Target, an HK97 gp10 family phage protein: MAKMKFNAGDEYARKLDKFGKDAPEIAKKVVRAGANPVADEIRKNLVANLNDPAYAGKGDGGLFGGKRNRPTGELLDSFGVTRPMVDKNGNTNVKIGFGGYDSKGVPQALKARAMESGTSTLKKRPFVRPAVKKTKGIAVDAMGKELDEQLKIYSL

Starting design, a 64-residue minibinder: MKIERKVLFKNEDMSIELINTSDGKPYVKISLLKFIYRKFVKKIMKNFGPSKEEAEKIIEEVKK

Folding the sequences together gives this model.
Amino acid sequence: MAKMKFNAGDEYARKLDKFGKDAPEIAKKVVRAGANPVADEIRKNLVANLNDPAYAGKGDGGLFGGKRNRPTGELLDSFGVTRPMVDKNGNTNVKIGFGGYDSKGVPQALKARAMESGTSTLKKRPFVRPAVKKTKGIAVDAMGKELDEQLKIYSL
Amino acid sequence: MKIERKVLFKNEDMSIELINTSDGKPYVKISLLKFIYRKFVKKIMKNFGPSKEEAEKIIEEVKK
């Protein structure tokens, strides 16, 4: 034992200080934990849409062209969750979306928007909004559990 | 550039927004607002029972 005596308030203050210094990284872990169930449900709904004969096009028709001009998996493969970031307002956040372009040079995110909201020639098939509605409570719970685990690490 | 925001869920602690940009990069943004602050303060109050006045003081300092 090499430490001077401490009262309980001093030890607690040190734990608070360490947690406060680490809070930006803790926030990143917390927001990621909340994003996971939302992203999983979005992906599940997307898969269901892409595999639905009524939506995926019977014969030559479909969301992404009459003839099969690209693999049906390109949109799904582009789906992702970003690393956590801090925006200009100081809010820690993640983004869930679609990156890049398909083999025809069309932005994958534009194709996802067309599915969600429809176009003049395509009836909408929402997959994002229902996922958020279903999972918002789960996301809040997952974030709470992650924060509880972080507090344990700091003996708080 | 035009940005369209649709709030899909929001409370004091967090938000989930659908964002569309004119450059063709729509996405879902999940943001922490006050989540860590509120949960952290509640944990302090539960475990150590500072007076209401002390808890409110700590809360105001953390909001800064």

The binder's third strand pairs with the target through backbone hydrogen bonds to target Thr92, Val94 and Ile96. Side chains from the binder's sheet and first helix cover a largely hydrophobic face of the target's helices, bordered by charged target residues such as Asp87, Arg113 and Arg129. Every structure and binding outcome here is computed rather than measured. Each round mutates the current lead, the best binder so far, beginning with the starting design.

## Round 1: Lys29

Binder Lys29, on the third strand, forms a salt bridge with target Asp87 and rests against target Asn93. What does p.Lys29Asn do?

Predicted affinity decreases, and the mutation is dropped. The variant cannot be placed reliably on the target, so its contacts are unknown. A short, neutral side chain may lack the reach and charge to engage this polar patch.

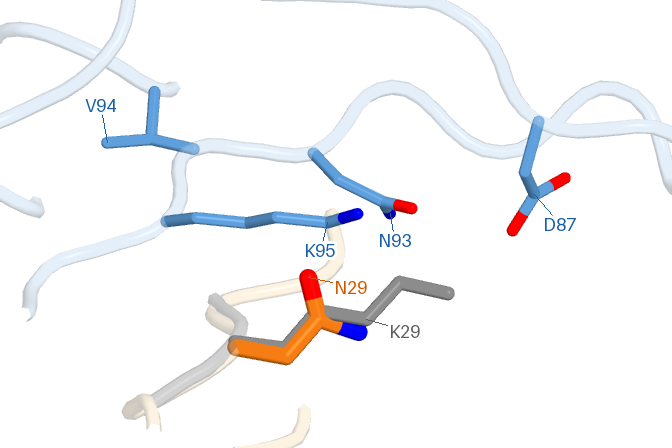
The p.Lys29Asn site, with the old side chain gray, the new one orange, and target Asp87, Asn93 and Lys95 blue. Dashes in these pictures mark polar contacts in a single prediction; the description keeps to bonds found in a majority of the models.

## Round 2: Leu18 and Asn20

On the binder's second strand, Leu18 grazes target Arg129 and Asn20 lies against target Arg113. How do p.Leu18Lys and p.Asn20His fare together?

The pair is predicted to weaken binding and is not kept. No dependable structure emerges. Lysine near an arginine could be repelled, but neither mutation can be blamed alone.

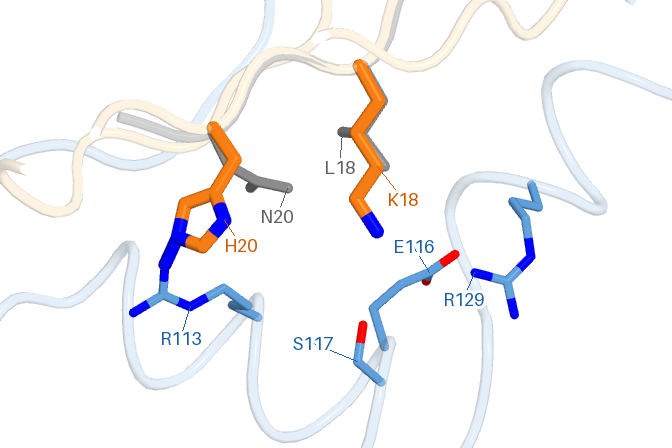
The p.Leu18Lys and p.Asn20His sites, with target Arg113, Glu116, Ser117 and Arg129.

## Round 3: Asn20

Binder Asn20 contacts target Arg113, and p.Asn20Gln lengthens it by a carbon while keeping the amide. Does that matter?

Predicted binding is reduced, so Asn20 stays. The variant's placement is uncertain, though the space beside target Arg113 may suit asparagine better than a larger side chain.

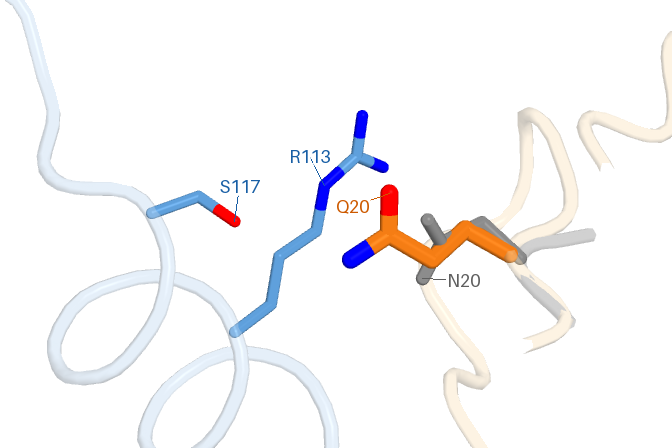
A view of p.Asn20Gln with target Arg113 and Ser117.

## Round 4: Ile16 and Lys39

Binder Ile16, on the second strand, touches target Val132, while binder Lys39, on the first helix, touches target Leu147. What follows from p.Ile16Asn with p.Lys39Arg?

Predicted affinity decreases sharply, and both are discarded. The modelled complex is too uncertain to show why. A polar amide beside valine could be costly, as could the bulkier arginine, and their effects are not separated.

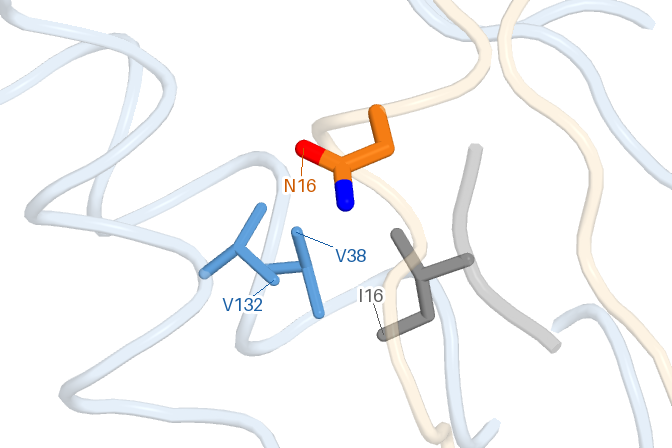
The p.Ile16Asn site, with the variant laid onto the earlier design's pose beside target Val38 and Val132.

## Round 5: Ile30

Binder Ile30, on the third strand, nestles against target Ala35, Val38 and Ile96, and its backbone pairs with target Val94. What is the effect of p.Ile30Tyr?

The mutation is computed to be strongly unfavorable, and Ile30 remains. No trustworthy arrangement is found. Tyrosine is probably too large and polar for this hydrophobic recess, and crowding here could disturb the strand pairing.

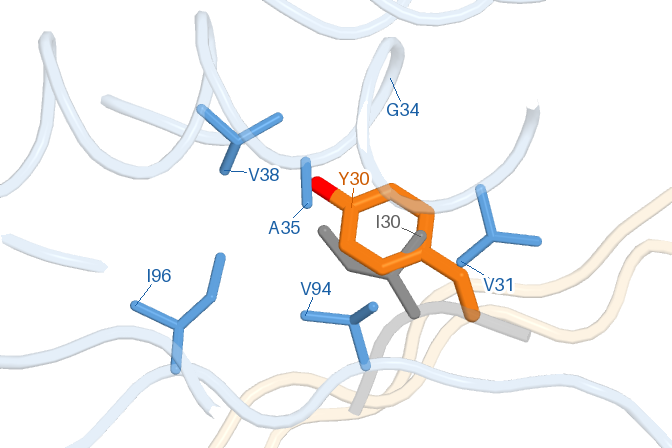
A view of p.Ile30Tyr with target Val31, Ala35, Val38, Val94 and Ile96.

## Round 6: Leu32

Further along that strand, binder Leu32 sits among target Ala27, Val30, Val31 and Met143, with its backbone bonded to target Thr92. How does p.Leu32Arg fare?

Predicted binding is reduced, leaving the current lead in place. The new contacts cannot be read with confidence, but burying a charge among nonpolar side chains is a likely penalty.

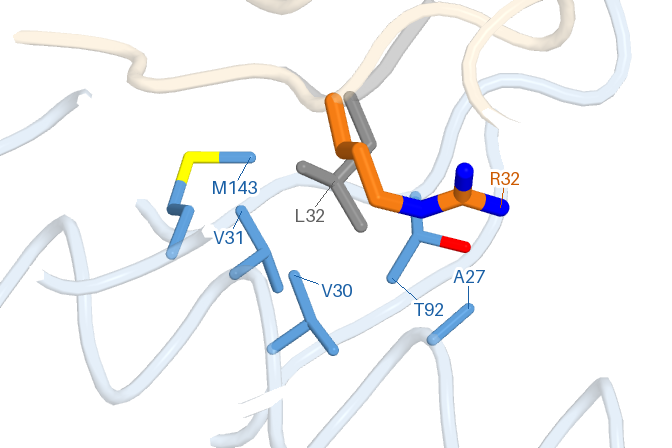
The p.Leu32Arg site, with target Ala27, Val30, Val31, Thr92 and Met143.

## Round 7: Phe9

Binder Phe9, on the first strand, lies against target Lys136 and Val140. What happens with p.Phe9Trp?

By the model, this variant is less likely to bind, and it is set aside. Its position on the target is unresolved. The larger ring may fit poorly against this helix.

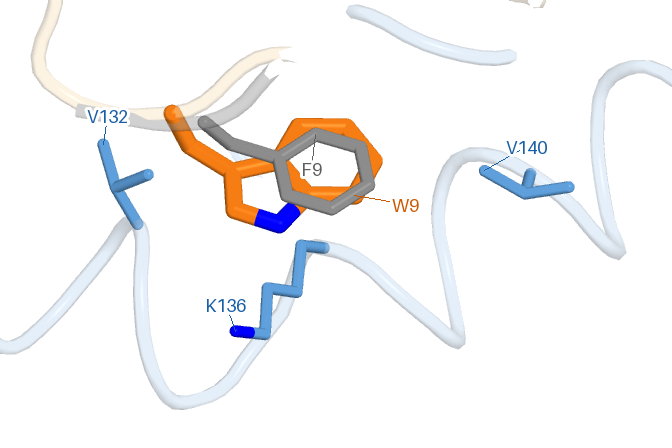
A view of p.Phe9Trp with target Val132, Lys136 and Val140.

## Round 8: Ser31 and Phe40

Binder Ser31, on the third strand, brushes target Thr92 and Asn93. Binder Phe40, on the first helix, meets target Leu16, Phe19, Leu151 and Leu156. What do p.Ser31Thr and p.Phe40Leu do together?

Predicted affinity increases greatly, and this variant becomes the current lead. Thr31 settles against target Asn91 and Asn93, while Leu40 keeps only target Leu16 and Phe19. Binder Ile30 gains target Val31, binder Val62 reaches target Asp17, and binder Lys39 forms a salt bridge with target Asp148. Binder Leu8 and Phe9 lose target Arg129 and Val140 respectively, and binder Lys29 loses its bridge to target Asp87, which therefore seems dispensable here.

Threonine favors strands, and the smaller leucine may let the helix seat better, but the credit belongs to the pair.

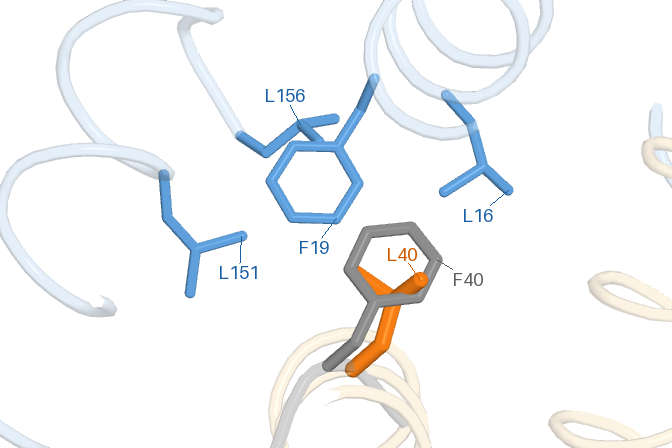
The p.Phe40Leu site, with target Leu16, Phe19, Leu151 and Leu156.

## Round 9: Leu32

In the current lead, binder Leu32 still occupies the pocket of target Ala27, Val30, Val31 and Met143. What does p.Leu32Trp do?

It is predicted to weaken binding greatly, so leucine stays. Tryptophan keeps the same partners and backbone bond, but binder Ile30, Phe35 and Ile36 lose target Val31, Val30 and Ala27 respectively. The bulky ring may wedge its neighbors off that helix, at a cost that added contacts with target Arg129 and Val140 do not repay.

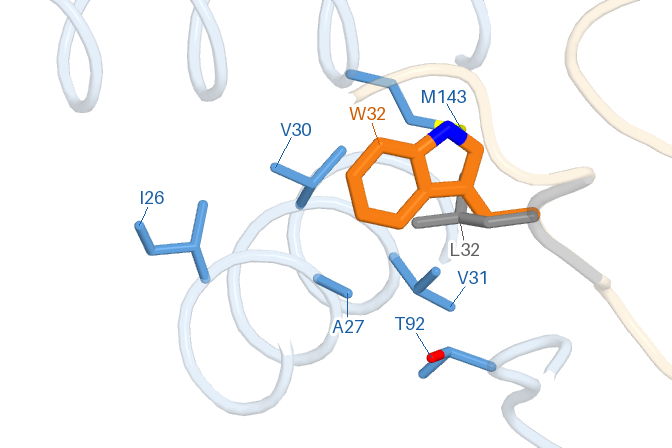
A view of p.Leu32Trp with target Ala27, Val30, Val31 and Met143.

## Round 10: Phe48

Binder Phe48, late in the first helix, touches target Phe6, Ala8 and Tyr12. How does p.Phe48Leu compare?

Predicted binding is essentially unchanged, and the current lead keeps Phe48. Leucine retains target Phe6 and Tyr12, suggesting that a nonpolar side chain can serve here without a ring.

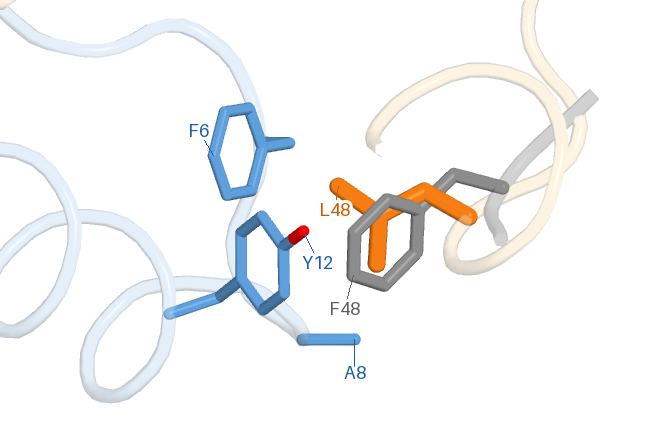
The p.Phe48Leu site, with target Phe6, Ala8 and Tyr12.

## Round 11: Ile16

Binder Ile16 rests on target Val132. What happens when p.Ile16Gly removes its side chain?

Predicted affinity stays about the same, and the mutation is not adopted. Glycine makes no lasting target contact, while binder Ile30 loses target Val38 and binder Leu32 loses target Met143. The Ile16 contact seems expendable in this lead, so its loss alone may not explain round 4.

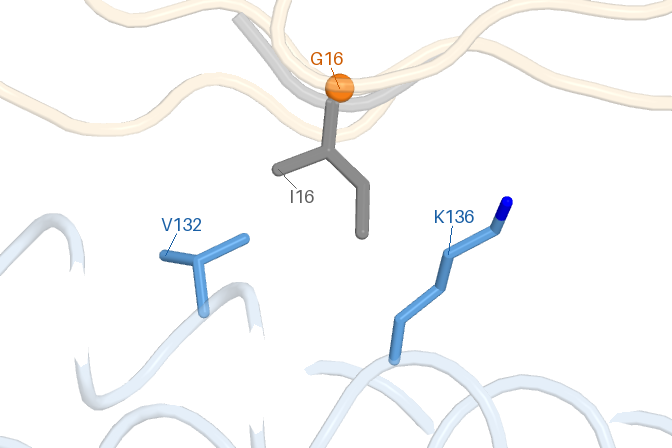
A view of p.Ile16Gly with target Val132 and Lys136.

## Round 12: Pro26

Binder Pro26, in the loop before the third strand, touches target Ala109 and Arg113. What is the effect of p.Pro26Asp?

Predicted binding is improved, and Asp26 joins the current lead. It gives up target Ala109 but stays against target Arg113, now forming a salt bridge, and binder Lys25 gains a hydrogen bond to target Tyr101. Pairing the arginine with an opposite charge is the likely benefit.

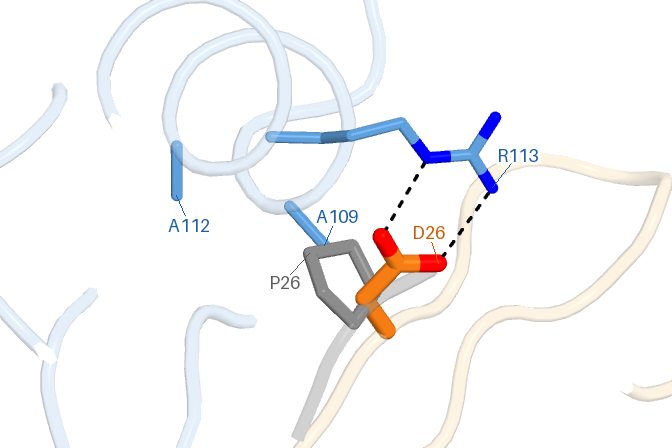
The p.Pro26Asp site, with target Ala109, Ala112 and Arg113.

## Round 13: Pro50

Binder Pro50, in the loop between the helices, has no persistent target contact. How does p.Pro50Val fare?

The mutation is predicted to strengthen binding and is carried forward. Val50 meets target Phe6. Binder Ile58 gains target Ala8, binder Asn47 hydrogen-bonds to the backbone of target Leu156, and binder Lys43 replaces Lys39 against target Leu151. Added hydrophobic contact may help, as may a loop freed from proline's constraint.

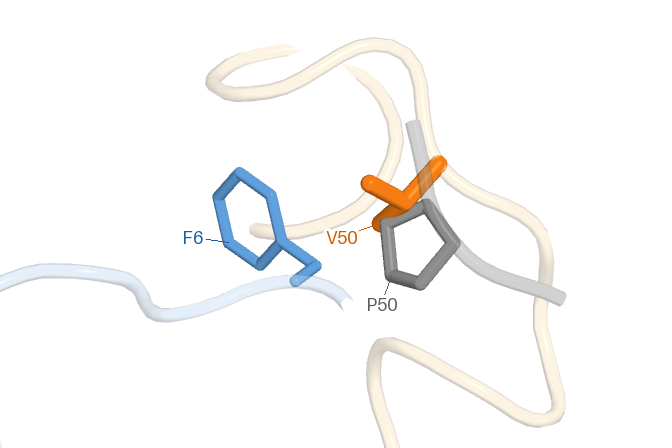
A view of p.Pro50Val with target Phe6.

## Round 14: Val62

Binder Val62, on the second helix, lies against target Ala13, Leu16 and Asp17. What does p.Val62Ile change?

The mutation is computed to be roughly neutral, so Val62 stays. Isoleucine touches the same residues, suggesting that its extra carbon adds little. Binder Lys43, Phe48 and Val50 lose target Leu151, Ala8 and Phe6 respectively, without evident cost.

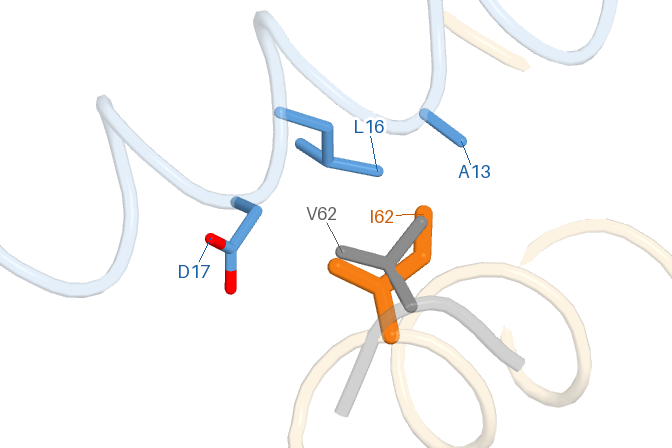
The p.Val62Ile site, with target Ala13, Leu16 and Asp17.

## Round 15: Glu61

Binder Glu61, on the second helix, has no regular partner on the target. What follows from p.Glu61Leu?

Predicted binding is about the same, and the current lead stands. Leucine also finds no partner, probably because it faces solvent. Binder Phe48 loses target Phe6 and Ala8, and binder Val50 again loses target Phe6, hinting that round 13 reflects more than that contact.

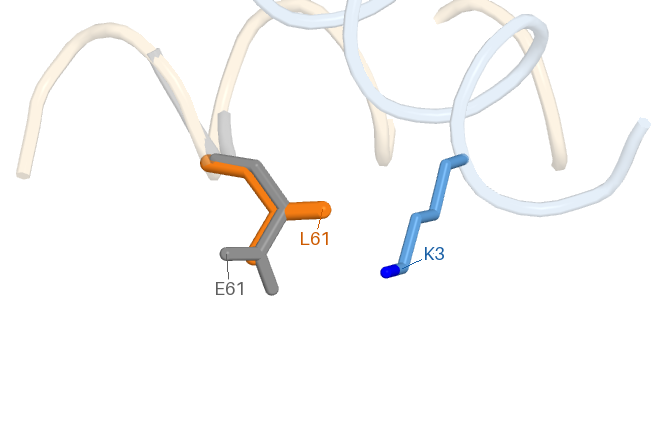
A view of p.Glu61Leu with target Lys3.

## Round 16: Lys29 and Leu33

Binder Lys29 now touches only target Asn93, and binder Leu33, in the loop after the third strand, skims target Asn91. How do p.Lys29Glu and p.Leu33Lys fare?

Predicted affinity hardly moves, and neither is kept. Glu29 retains target Asn93 and forms a salt bridge with target Lys95, Lys33 still only skims target Asn91, and binder Phe9 regains target Val140. With both charges nearby on the target, position 29 may accept a long side chain of either sign, though the paired mutations could mask each other.

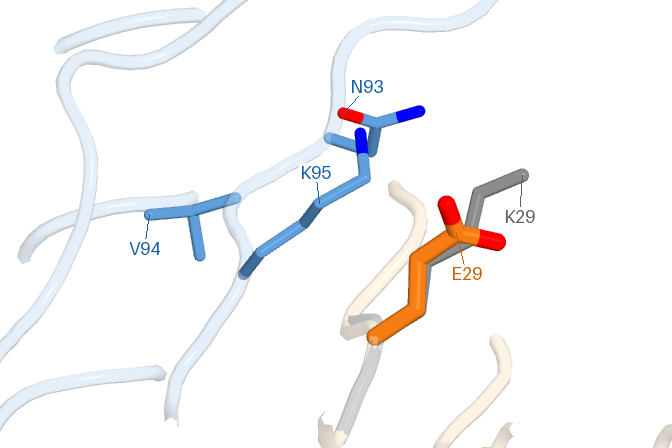
The p.Lys29Glu site, with target Asn93, Val94 and Lys95.

## Round 17: Glu61

Binder Glu61 makes no sustained target contact. Does shortening it with p.Glu61Asp matter?

Predicted binding is effectively unchanged, and Glu61 remains. Aspartate likewise holds no contact, consistent with a position outside the interface.

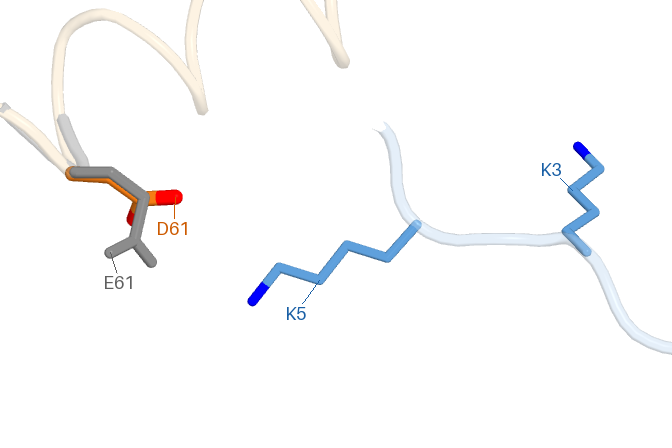
A view of p.Glu61Asp with target Lys3 and Lys5.

## Round 18: Lys39 and Glu61

Binder Lys39 lies along target Leu147 and forms a salt bridge with target Asp148, while binder Glu61 has no fixed partner. What do p.Lys39Ile and p.Glu61Gln do?

Together they are computed to be about neutral and are not adopted. Ile39 keeps target Leu147 without the bridge, and Gln61 just grazes target Lys5. Nonpolar contact may be enough at position 39.

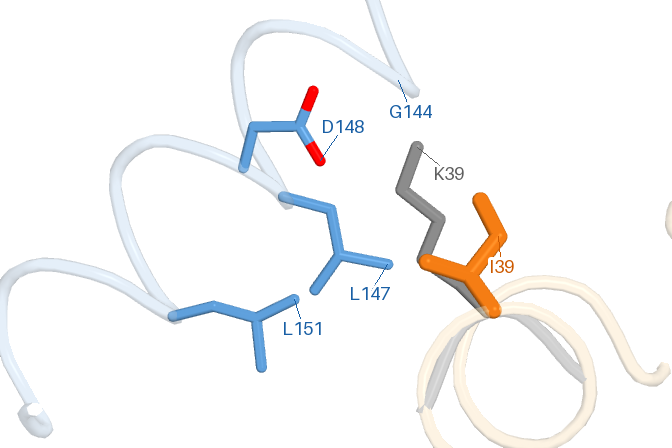
The p.Lys39Ile site, with target Gly144, Leu147, Asp148 and Leu151.

## Round 19: Lys57

Binder Lys57, on the second helix, does not consistently reach the target. What happens with p.Lys57Arg?

Predicted affinity remains similar, so Lys57 stays. Arg57 touches target Lys5 and binder Lys6 touches target Arg129, but these contacts between like charges probably offer little.

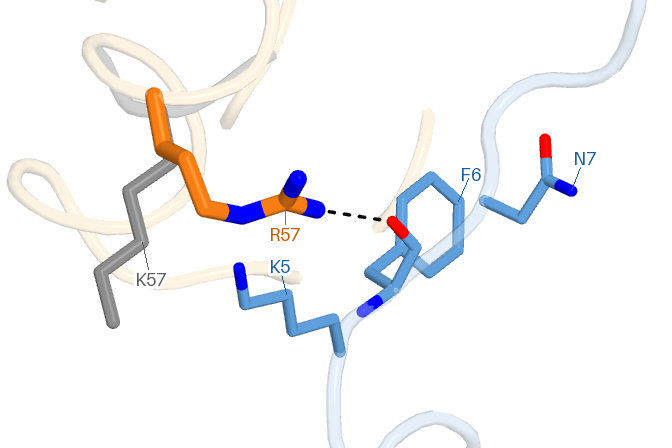
A view of p.Lys57Arg with target Lys5, Phe6 and Asn7.

## The best design and what the target favors

The best design is the lead from round 13, carrying p.Pro26Asp, p.Ser31Thr, p.Phe40Leu and p.Pro50Val. Its predicted binding is greatly improved over the start, and its interface is modelled with confidence.

Final sequence: MKIERKVLFKNEDMSIELINTSDGKDYVKITLLKFIYRKLVKKIMKNFGVSKEEAEKIIEEVKK

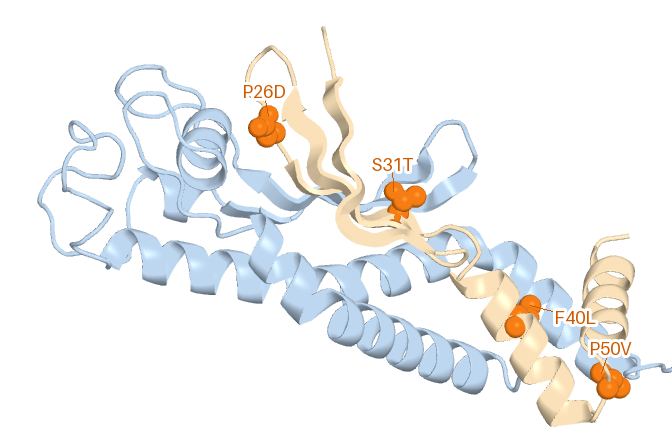
The final complex, with the target pale blue, the binder pale orange, and side chains that differ from the start as orange spheres.

The predictions favor a binder strand paired with target Thr92, Val94 and Ile96, with medium-sized aliphatic side chains at binder positions 30 and 32. Beside it, binder Phe35, Ile36 and Leu40 cover the target's hydrophobic helices, with Leu40 favored in combination with Thr31. At the edges, the model prefers aspartate at binder position 26, facing target Arg113, and valine at binder position 50, near target Phe6.

The predictions disfavor tyrosine at binder position 30 and tryptophan at 32 strongly, and also arginine at 32, tryptophan at 9, glutamine at 20 and asparagine at 29. The binder combinations of Lys18 with His20 and especially Asn16 with Arg39 fare poorly too. Binder positions 48, 57, 61 and 62 tolerate the substitutions tried, without predicted gain.